The target is a DUF3617 family protein from Pseudoduganella, possibly a single domain of it. Its binding site combines an exposed strand with neighbouring helices and loops, and the binder is a nanobody of 120 residues.

Target sequence: MLKCLLGAALTLAAMNASACTFSWHTYGENAIRNKLDDKIGAHVPDLYCKKFNKNHQIVIQFNAYTLNNMCVGHAIASIRKRGTETLQVNTRNAVVTDTNCRTSGGANELAAQASLNALDDLMSELDSWKVK

Starting nanobody: QVKLQQSGGGLVQPGGSLRLSCAASESISSIVRNGWYRQAPGNQRELVATITRNGRRYYADSVKGRFTISRDNAKNTVYLQMNNLEPGDTAVYYCNLQNRVSGFVATQYWGQGTQVTVSS

The two are predicted to dock like this:
């Protein structure tokens, strides 16, 4: 059973005969990355698997902040060629705020959510991006 | 400012069903995602289900196949249909909305919470 697409769903039978094993890397606190491990697969569509995954890696940078009784999560999602540190111009940002959040754990959750939001935005634009 | 009003919930026997509702105070055209979370006494709040703007649905492993999240855009309402309930589903359930407020910035809003109790 492939693990890259855990929550998707329909595809275990379906999910799954066609599940994509993709490469991804993160920059930021491990506590935030750990919140993504079992969720990120559902946010990577078949188009990425078909057109990019062979030679590219998903990169997500994230930060969490607690500011004056407010939490902020920020993330940047991008794609780079495997084996390089050079990011492509294909990046998307996301920020999620919550004025009912008071803890670093809550802020870490927002950063994880921002990561998925940024990844969704990145993946929604794949058709318009040139493969290099 | 979006306000979320929850309804539904209550006491049910194991194997029973409940439907939770969460109505937003304004149009949901800028939604990034809706979610349902739950919190049992003494535990941290945990994700139960989400639905994205484009309708993709995600579920915690503990509820897959039993719970269904859905959204009615005309009513600005998100639902959680809970079937085959178990005592371990007992918790306060919170709906959640991430609504885009500017460019790539979303703000997260919470409903007031609805108690669900599953006991024989």
């Amino acid at each position: 059973m492939l693990k890259c697409l855990l929550g998707a769903a329909l595809t275990l039978a379906a999910m799954n005969a066609s599940a994509c094993t993709f490469s991804w890397h993160t920059y930021g606190e491990n506590a935030i990355r750990n919140k993504l491990d079992d969720k990120i697969g559902a946010h990577v569509p078949d188009l990425y698997c078909k057109k990019f995954n062979k030679n590219h890696q998903i990169v997500i940078q994230f930060n969490a902040y607690t500011l004056n009784n407010m939490c902020v999560g920020h993330a940047i999602a991008s794609i780079r060629k495997r084996g390089t540190e050079t990011l492509q111009v294909n990046t998307r940002n996301a920020v999620v705020t919550d004025t009912n959040c008071r803890t670093s754990g809550g802020a870490n959750e927002l950063a994880a959510q921002a990561s998925l939001n940024a990844l969704d935005d990145l993946m929604s634009e794949l058709d318009s991006w040139k493969v290099k | 400012q979006v306000k979320l009003q929850q309804s539904g919930g209550g006491l049910v026997q194991p194997g029973g069903s409940l439907r939770l509702s969460c109505a937003a105070s304004e149009s949901i055209s800028s939604i990034v995602r809706n979610g349902w979370y739950r919190q049992a006494p003494g535990n941290q709040r945990e994700l139960v289900a989400t639905i994205t703007r484009n309708g993709r649905r995600y579920y915690a492993d503990s509820v897959k196949g039993r719970f269904t999240i859905s959204r009615d855009n005309a009513k600005n309402t998100v639902y959680l249909q809970m079937n085959n309930l178990e005592p371990g589903d007992t918790a306060v359930y919170y709906c959640n909305l991430q609504n885009r407020v500017s460019g790539f910035v979303a703000t997260q809003y919470w409903g007031q919470g609805t108690q669900v109790t599953v006991s024989s």

Residues are numbered sequentially along each chain, without an antibody numbering scheme. All structures and binding outcomes here are computed, and none has been measured.

In the starting model, the nanobody's CDR3 runs alongside the target strand, pairing backbone to backbone with Val95 and Thr97. Binder Arg33 and Arg56 form salt bridges with target Asp120, as binder Arg100 does with Asp121. Binder Tyr37, Gln98 and Arg33 hydrogen-bond to a helix face carrying Gln113 and Asn117. Each mutant is built from and compared with the reference, the best design so far, which is initially the starting nanobody.

As a result of R33S, Q98S and A106V, predicted affinity decreases sharply. The mutant cannot be placed reliably on the target, so only the old contacts offer clues. Arg33 in CDR1 reaches target Asn117 and Asp120, while Gln98 in CDR3 touches Val96 and hydrogen-bonds to Gln113 and Asn117. Serines may be too short to replace both, and valine adds bulk where binder Ala106 pairs with the strand. The three effects cannot be separated.

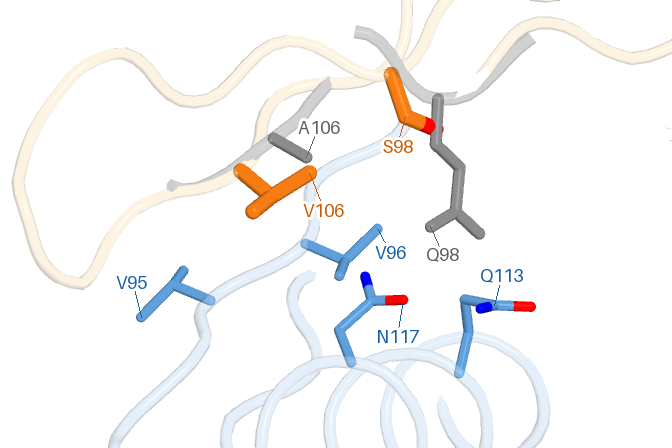
A106V and Q98S near target Val95, Val96, Gln113 and Asn117, with old side chains gray, new ones orange and target residues blue. Dashes in these pictures mark polar contacts in a single prediction; a bond that most other predictions lack is treated as absent in the text.

Consider R56L, Y58W and A106S. Relative to the reference, predicted affinity is raised. In CDR2, Leu56 gives up arginine's salt bridge with target Asp120 and rests against Ala42 and His43. Trp58 leaves those two residues, which tyrosine contacted, and lies against Lys39. Ser106 keeps the backbone bonds to Val95 and Thr97. Nonpolar contact may repay the lost charge pair, although no single mutation can take the credit. All three are carried into the new reference.

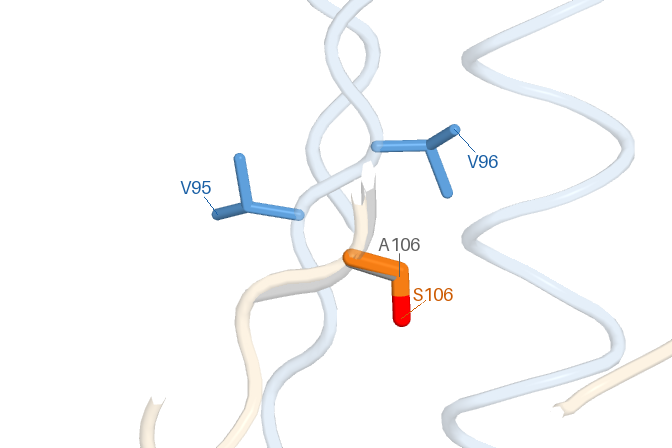
A106S beside target Val95 and Val96.

Introduced into the reference, R33N, L56Y and S106P produce a large loss in predicted binding. No dependable model of the complex emerges. Proline lacks the backbone NH that strand pairing uses, which makes it a plausible culprit at binder position 106. However, the mutant also shortens Arg33, now bonded to target Gln113 and Asn117, and puts a larger ring where Leu56 meets Ala42 and His43.

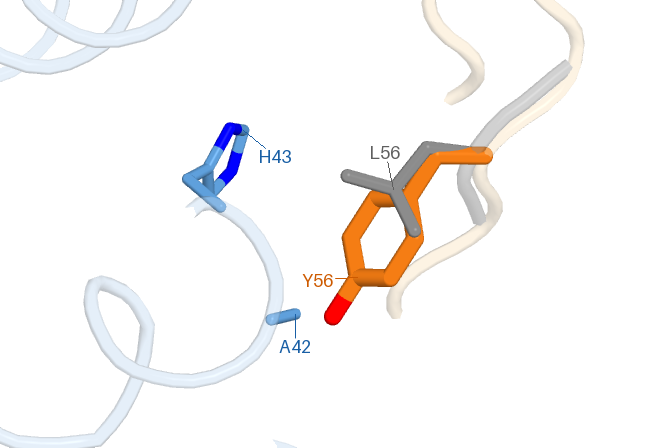
L56Y near target Ala42 and His43, with the mutant superimposed on the reference pose.

With R33P, L56F and S106N in place, the nanobody is expected to bind far worse. Its position on the target is again uncertain. Proline cannot supply Arg33's hydrogen bonds to the target helix, phenylalanine may fit Ala42 and His43 less well than leucine, and asparagine is generally a poor strand former. Any of these could contribute.

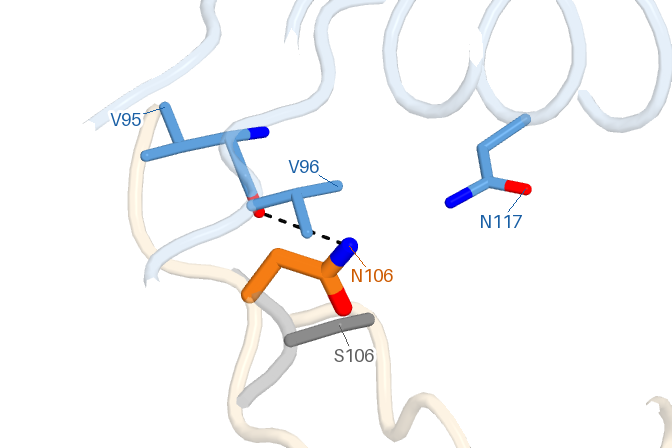
S106N beside target Val95, Val96 and Asn117.

When it comes to R33L alone, modelled binding gets worse. Leucine still touches target Gln113 but cannot make arginine's hydrogen bonds to Gln113 and Asn117. A new contact between binder Gln108 and target Leu110 does not make up the difference. One reading is that a bulky nonpolar group covers polar amides without offering them a partner.

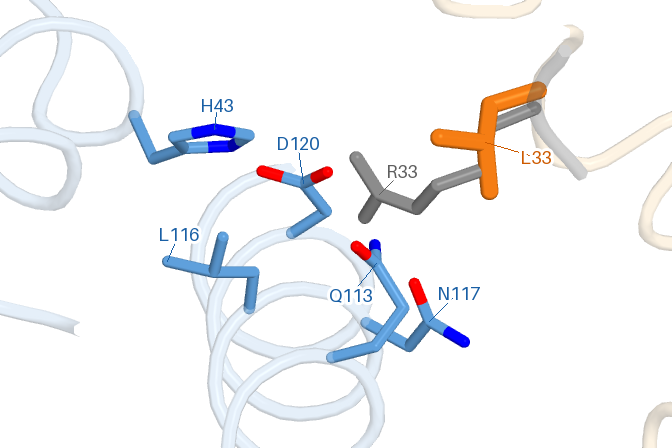
R33L among target His43, Gln113, Leu116, Asn117 and Asp120.

With V32S, V105T and S106G, predicted binding suffers badly. There is no trustworthy pose to inspect. In the reference, binder Val32 leans on target Asn117 and binder Val105 on target Val95, and both replacements make these contacts more polar. Glycine can still form backbone bonds, but its flexibility may loosen the paired stretch of CDR3.

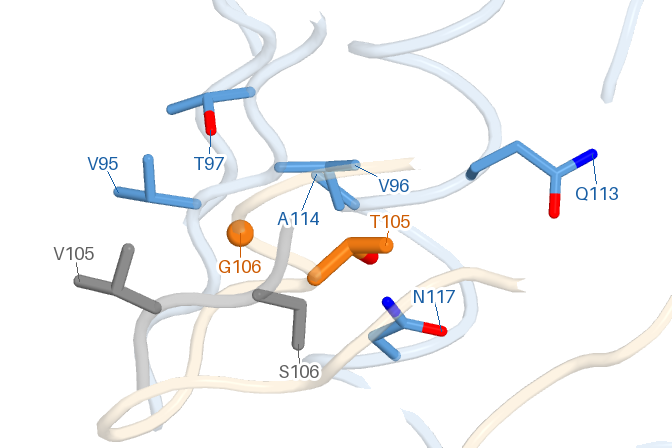
S106G and V105T near target Val95, Val96, Thr97, Gln113 and Asn117, with the mutant superimposed on the reference pose.

Following R33L, L56T and S106H, computed affinity falls steeply. The binding arrangement is left unresolved. R33L is already unfavorable alone, threonine offers target Ala42 and His43 less nonpolar surface than leucine, and histidine may crowd the strand pairing. The larger drop suggests that at least one of the latter two mutations adds to the damage.

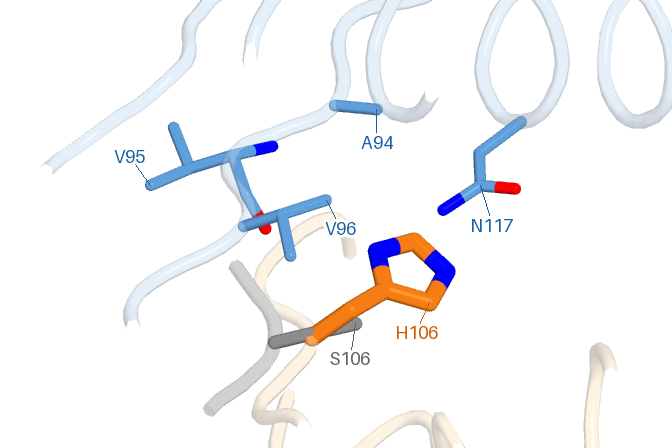
S106H beside target Ala94, Val95, Val96 and Asn117.

Take F104W, in CDR3. Predicted affinity is neither clearly raised nor lowered. Like phenylalanine, tryptophan lies over target Asn93, Ala94 and Val95 and keeps the backbone bond to Val95. The surface appears to accept a larger ring without rewarding it, and the reference retains Phe104.

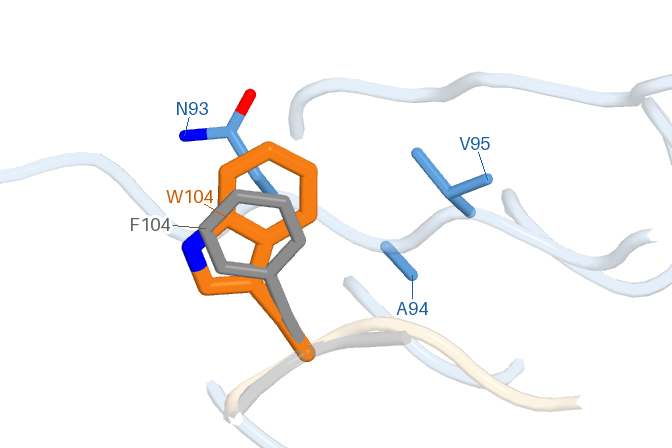
F104W against target Asn93, Ala94 and Val95, with the reference binder superimposed on the mutant's pose.

Placed in the reference on its own, R33S produces essentially no net change in predicted binding. Serine loses arginine's bonds to target Gln113 and Asn117 and makes no lasting contact of its own. Elsewhere, binder Thr107 gains a bond to the Thr97 backbone and binder Gln108 meets Leu110, which may compensate. Arginine's bonds are thus dispensable here, and leucine's penalty probably reflects its nonpolar bulk beside a polar surface. Arg33 stays in the reference.

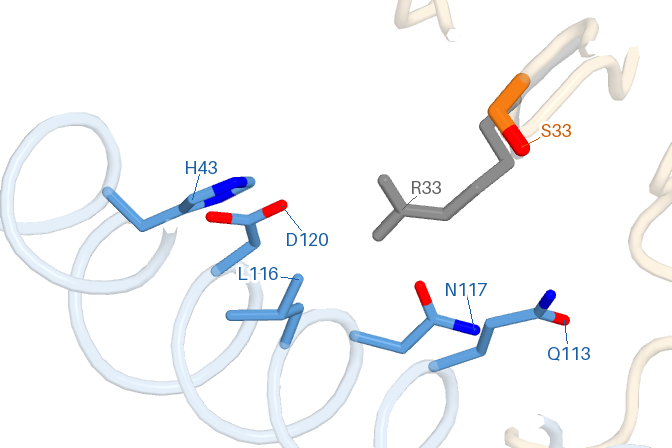
R33S among target His43, Gln113, Leu116, Asn117 and Asp120.

Carrying V32Q, L56H and Q98L, the nanobody is predicted to bind much worse. Its pose shifts. Gln32 forms a hydrogen bond to target Asn117, which valine only leaned on, while Leu98 keeps the Val96 contact but loses glutamine's bond to Asn117. His56 merely grazes Ala42, where leucine covered both Ala42 and His43. A new hydrogen bond in one place does not seem to offset these losses.

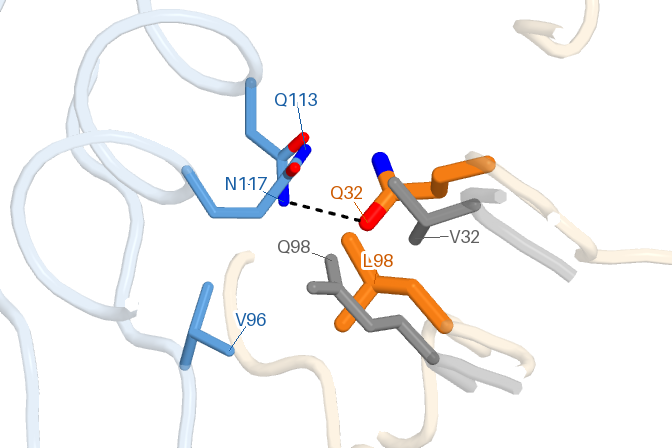
Q98L and V32Q near target Val96, Gln113 and Asn117.

As for R100G, F104V and S106P, modelled binding gets far worse. No convincing placement is found for this mutant, which alters three CDR3 contacts together. Glycine cannot form the salt bridge with target Asp121, valine has less surface to lay over Asn93 to Val95, and proline is again likely to disturb the backbone pairing.

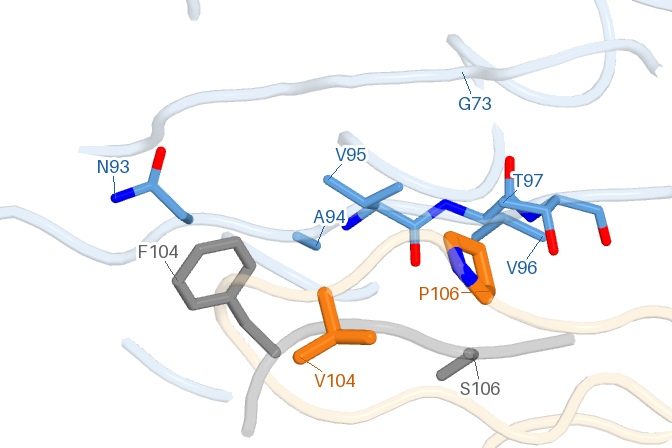
F104V and S106P near target Asn93 through Thr97, with the mutant superimposed on the reference pose.

With Q108V, predicted binding improves. Valine preserves the backbone bond to target Thr97 and the close contact with Asp98, while giving up glutamine's hydrogen bond to Asp98. Next door, binder Thr107 gains a bond to the Thr97 backbone. Valine branches at its beta carbon and favors an extended backbone, so it may steady this end of the paired strand. The mutant becomes the reference.

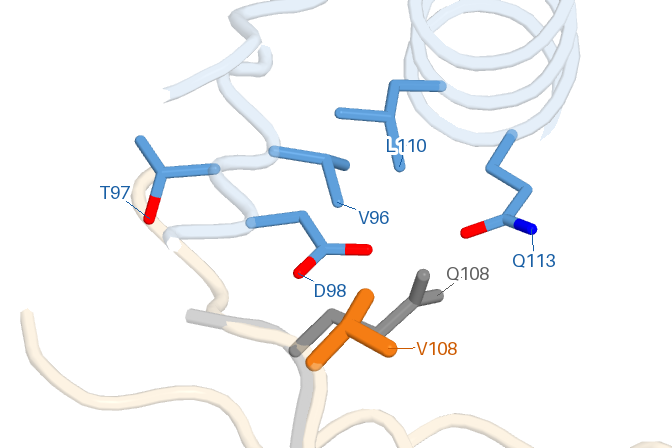
Q108V among target Val96, Thr97, Asp98, Leu110 and Gln113.

When F104W is added to this reference, predicted affinity roughly holds. Either ring covers target Asn93, Ala94 and Val95, with the backbone bond to Val95 intact. Agreement across two backgrounds suggests that phenylalanine already supplies the useful contact, and it is kept.

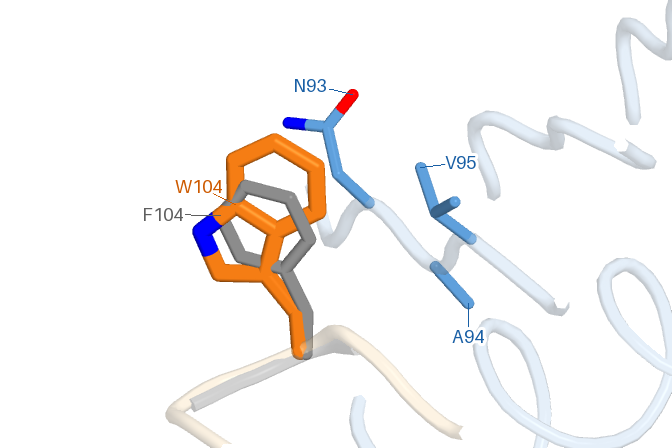
F104W against target Asn93, Ala94 and Val95.

Consider next R100W. Against the reference, computed affinity is lowered. The salt bridge to target Asp121 disappears, and tryptophan finds no stable contact to replace it. Binder Ser106 gains a hydrogen bond to the Val95 backbone, but the net result is still a loss. This single mutation is the clearest evidence that Asp121 favors a positively charged partner.

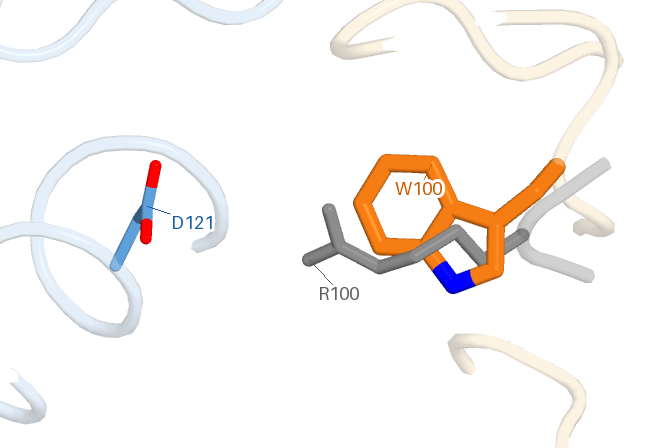
R100W near target Asp121.

Introduced together, L56R, S106T and V108N produce a large loss in expected binding. Arg56 restores the Asp120 salt bridge and bonds to the Ala42 backbone, in place of leucine's packing against target Asn16, Ala42 and His43. Thr106 and Asn108 keep the strand pairing and add bonds to the Val95 backbone and Gln113, respectively. Meanwhile, binder Trp58 loses a hydrogen bond it makes to target Asp38 in the reference, and binder Gln98 trades packing on Val96 for packing on Gln113. The contacts alone do not explain so large a drop, though polar groups do pay a price for shedding water.

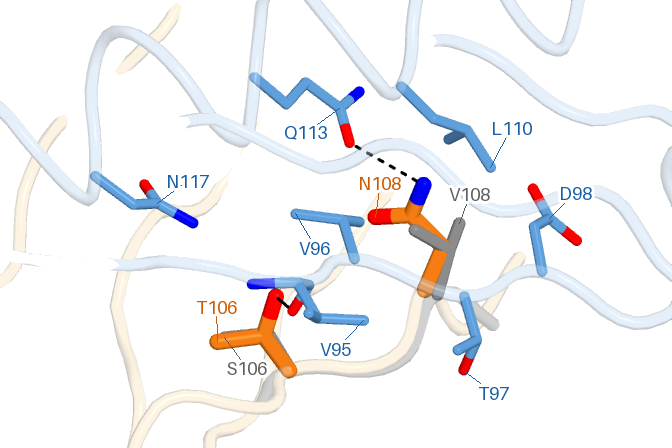
V108N and S106T near target Val95 through Asp98, Leu110, Gln113 and Asn117.

With L56R, V105I and T107I in place, the nanobody is predicted to bind worse. This time Arg56 touches only target Ala42, losing leucine's contacts with Asn16 and His43. Ile105 scarcely reaches Val95 despite being larger than valine. Ile107 lacks the hydroxyl with which threonine bonds to target Thr97, and only brushes that residue. Binder Ser106 gains a bond involving Thr97, but all three mutated positions appear to fit less closely.

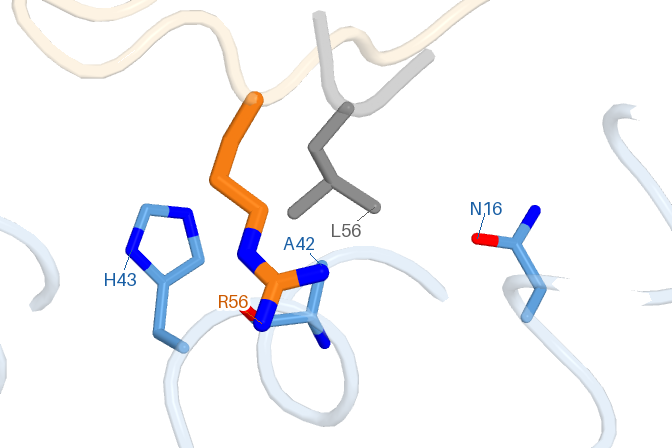
L56R near target Asn16, Ala42 and His43.

The best design overall carries R56L, Y58W, A106S and Q108V. It is predicted to bind far better than the starting nanobody, and its interface is modelled with confidence.

Final nanobody: QVKLQQSGGGLVQPGGSLRLSCAASESISSIVRNGWYRQAPGNQRELVATITRNGLRWYADSVKGRFTISRDNAKNTVYLQMNNLEPGDTAVYYCNLQNRVSGFVSTVYWGQGTQVTVSS

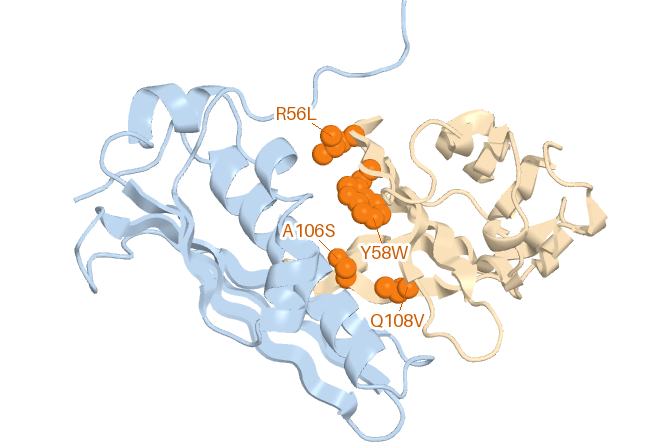
The whole final complex, with the target pale blue, the binder pale orange and the side chains that differ from the start as orange spheres.

The predictions favor a binder whose CDR3, from position 104 to 108, pairs with the target backbone at Val95 and Thr97. Along this stretch they support an aromatic ring at 104, valine at 105, a small serine or alanine at 106, threonine's hydroxyl at 107 and valine at 108. Proline, glycine and larger residues at 106 look risky, although they appear only alongside other mutations.

Beside the strand, the models favor arginine at binder position 100 for target Asp121, and retain Gln98 and framework Tyr37 as polar partners for the helix bearing Glu109, Gln113 and Asn117. Framework Trp110 bonds to target Asp98, though neither framework residue is tested by mutation. Binder position 33 accepts arginine or serine, while leucine there is best avoided. In CDR2, the favored combination is Leu56 against target Asn16, Ala42 and His43, with Trp58 against Asp38 and Lys39. Overall, predicted binding favors intact backbone pairing, close packing and the Asp121 salt bridge, and extra polar contacts are no dependable substitute for them.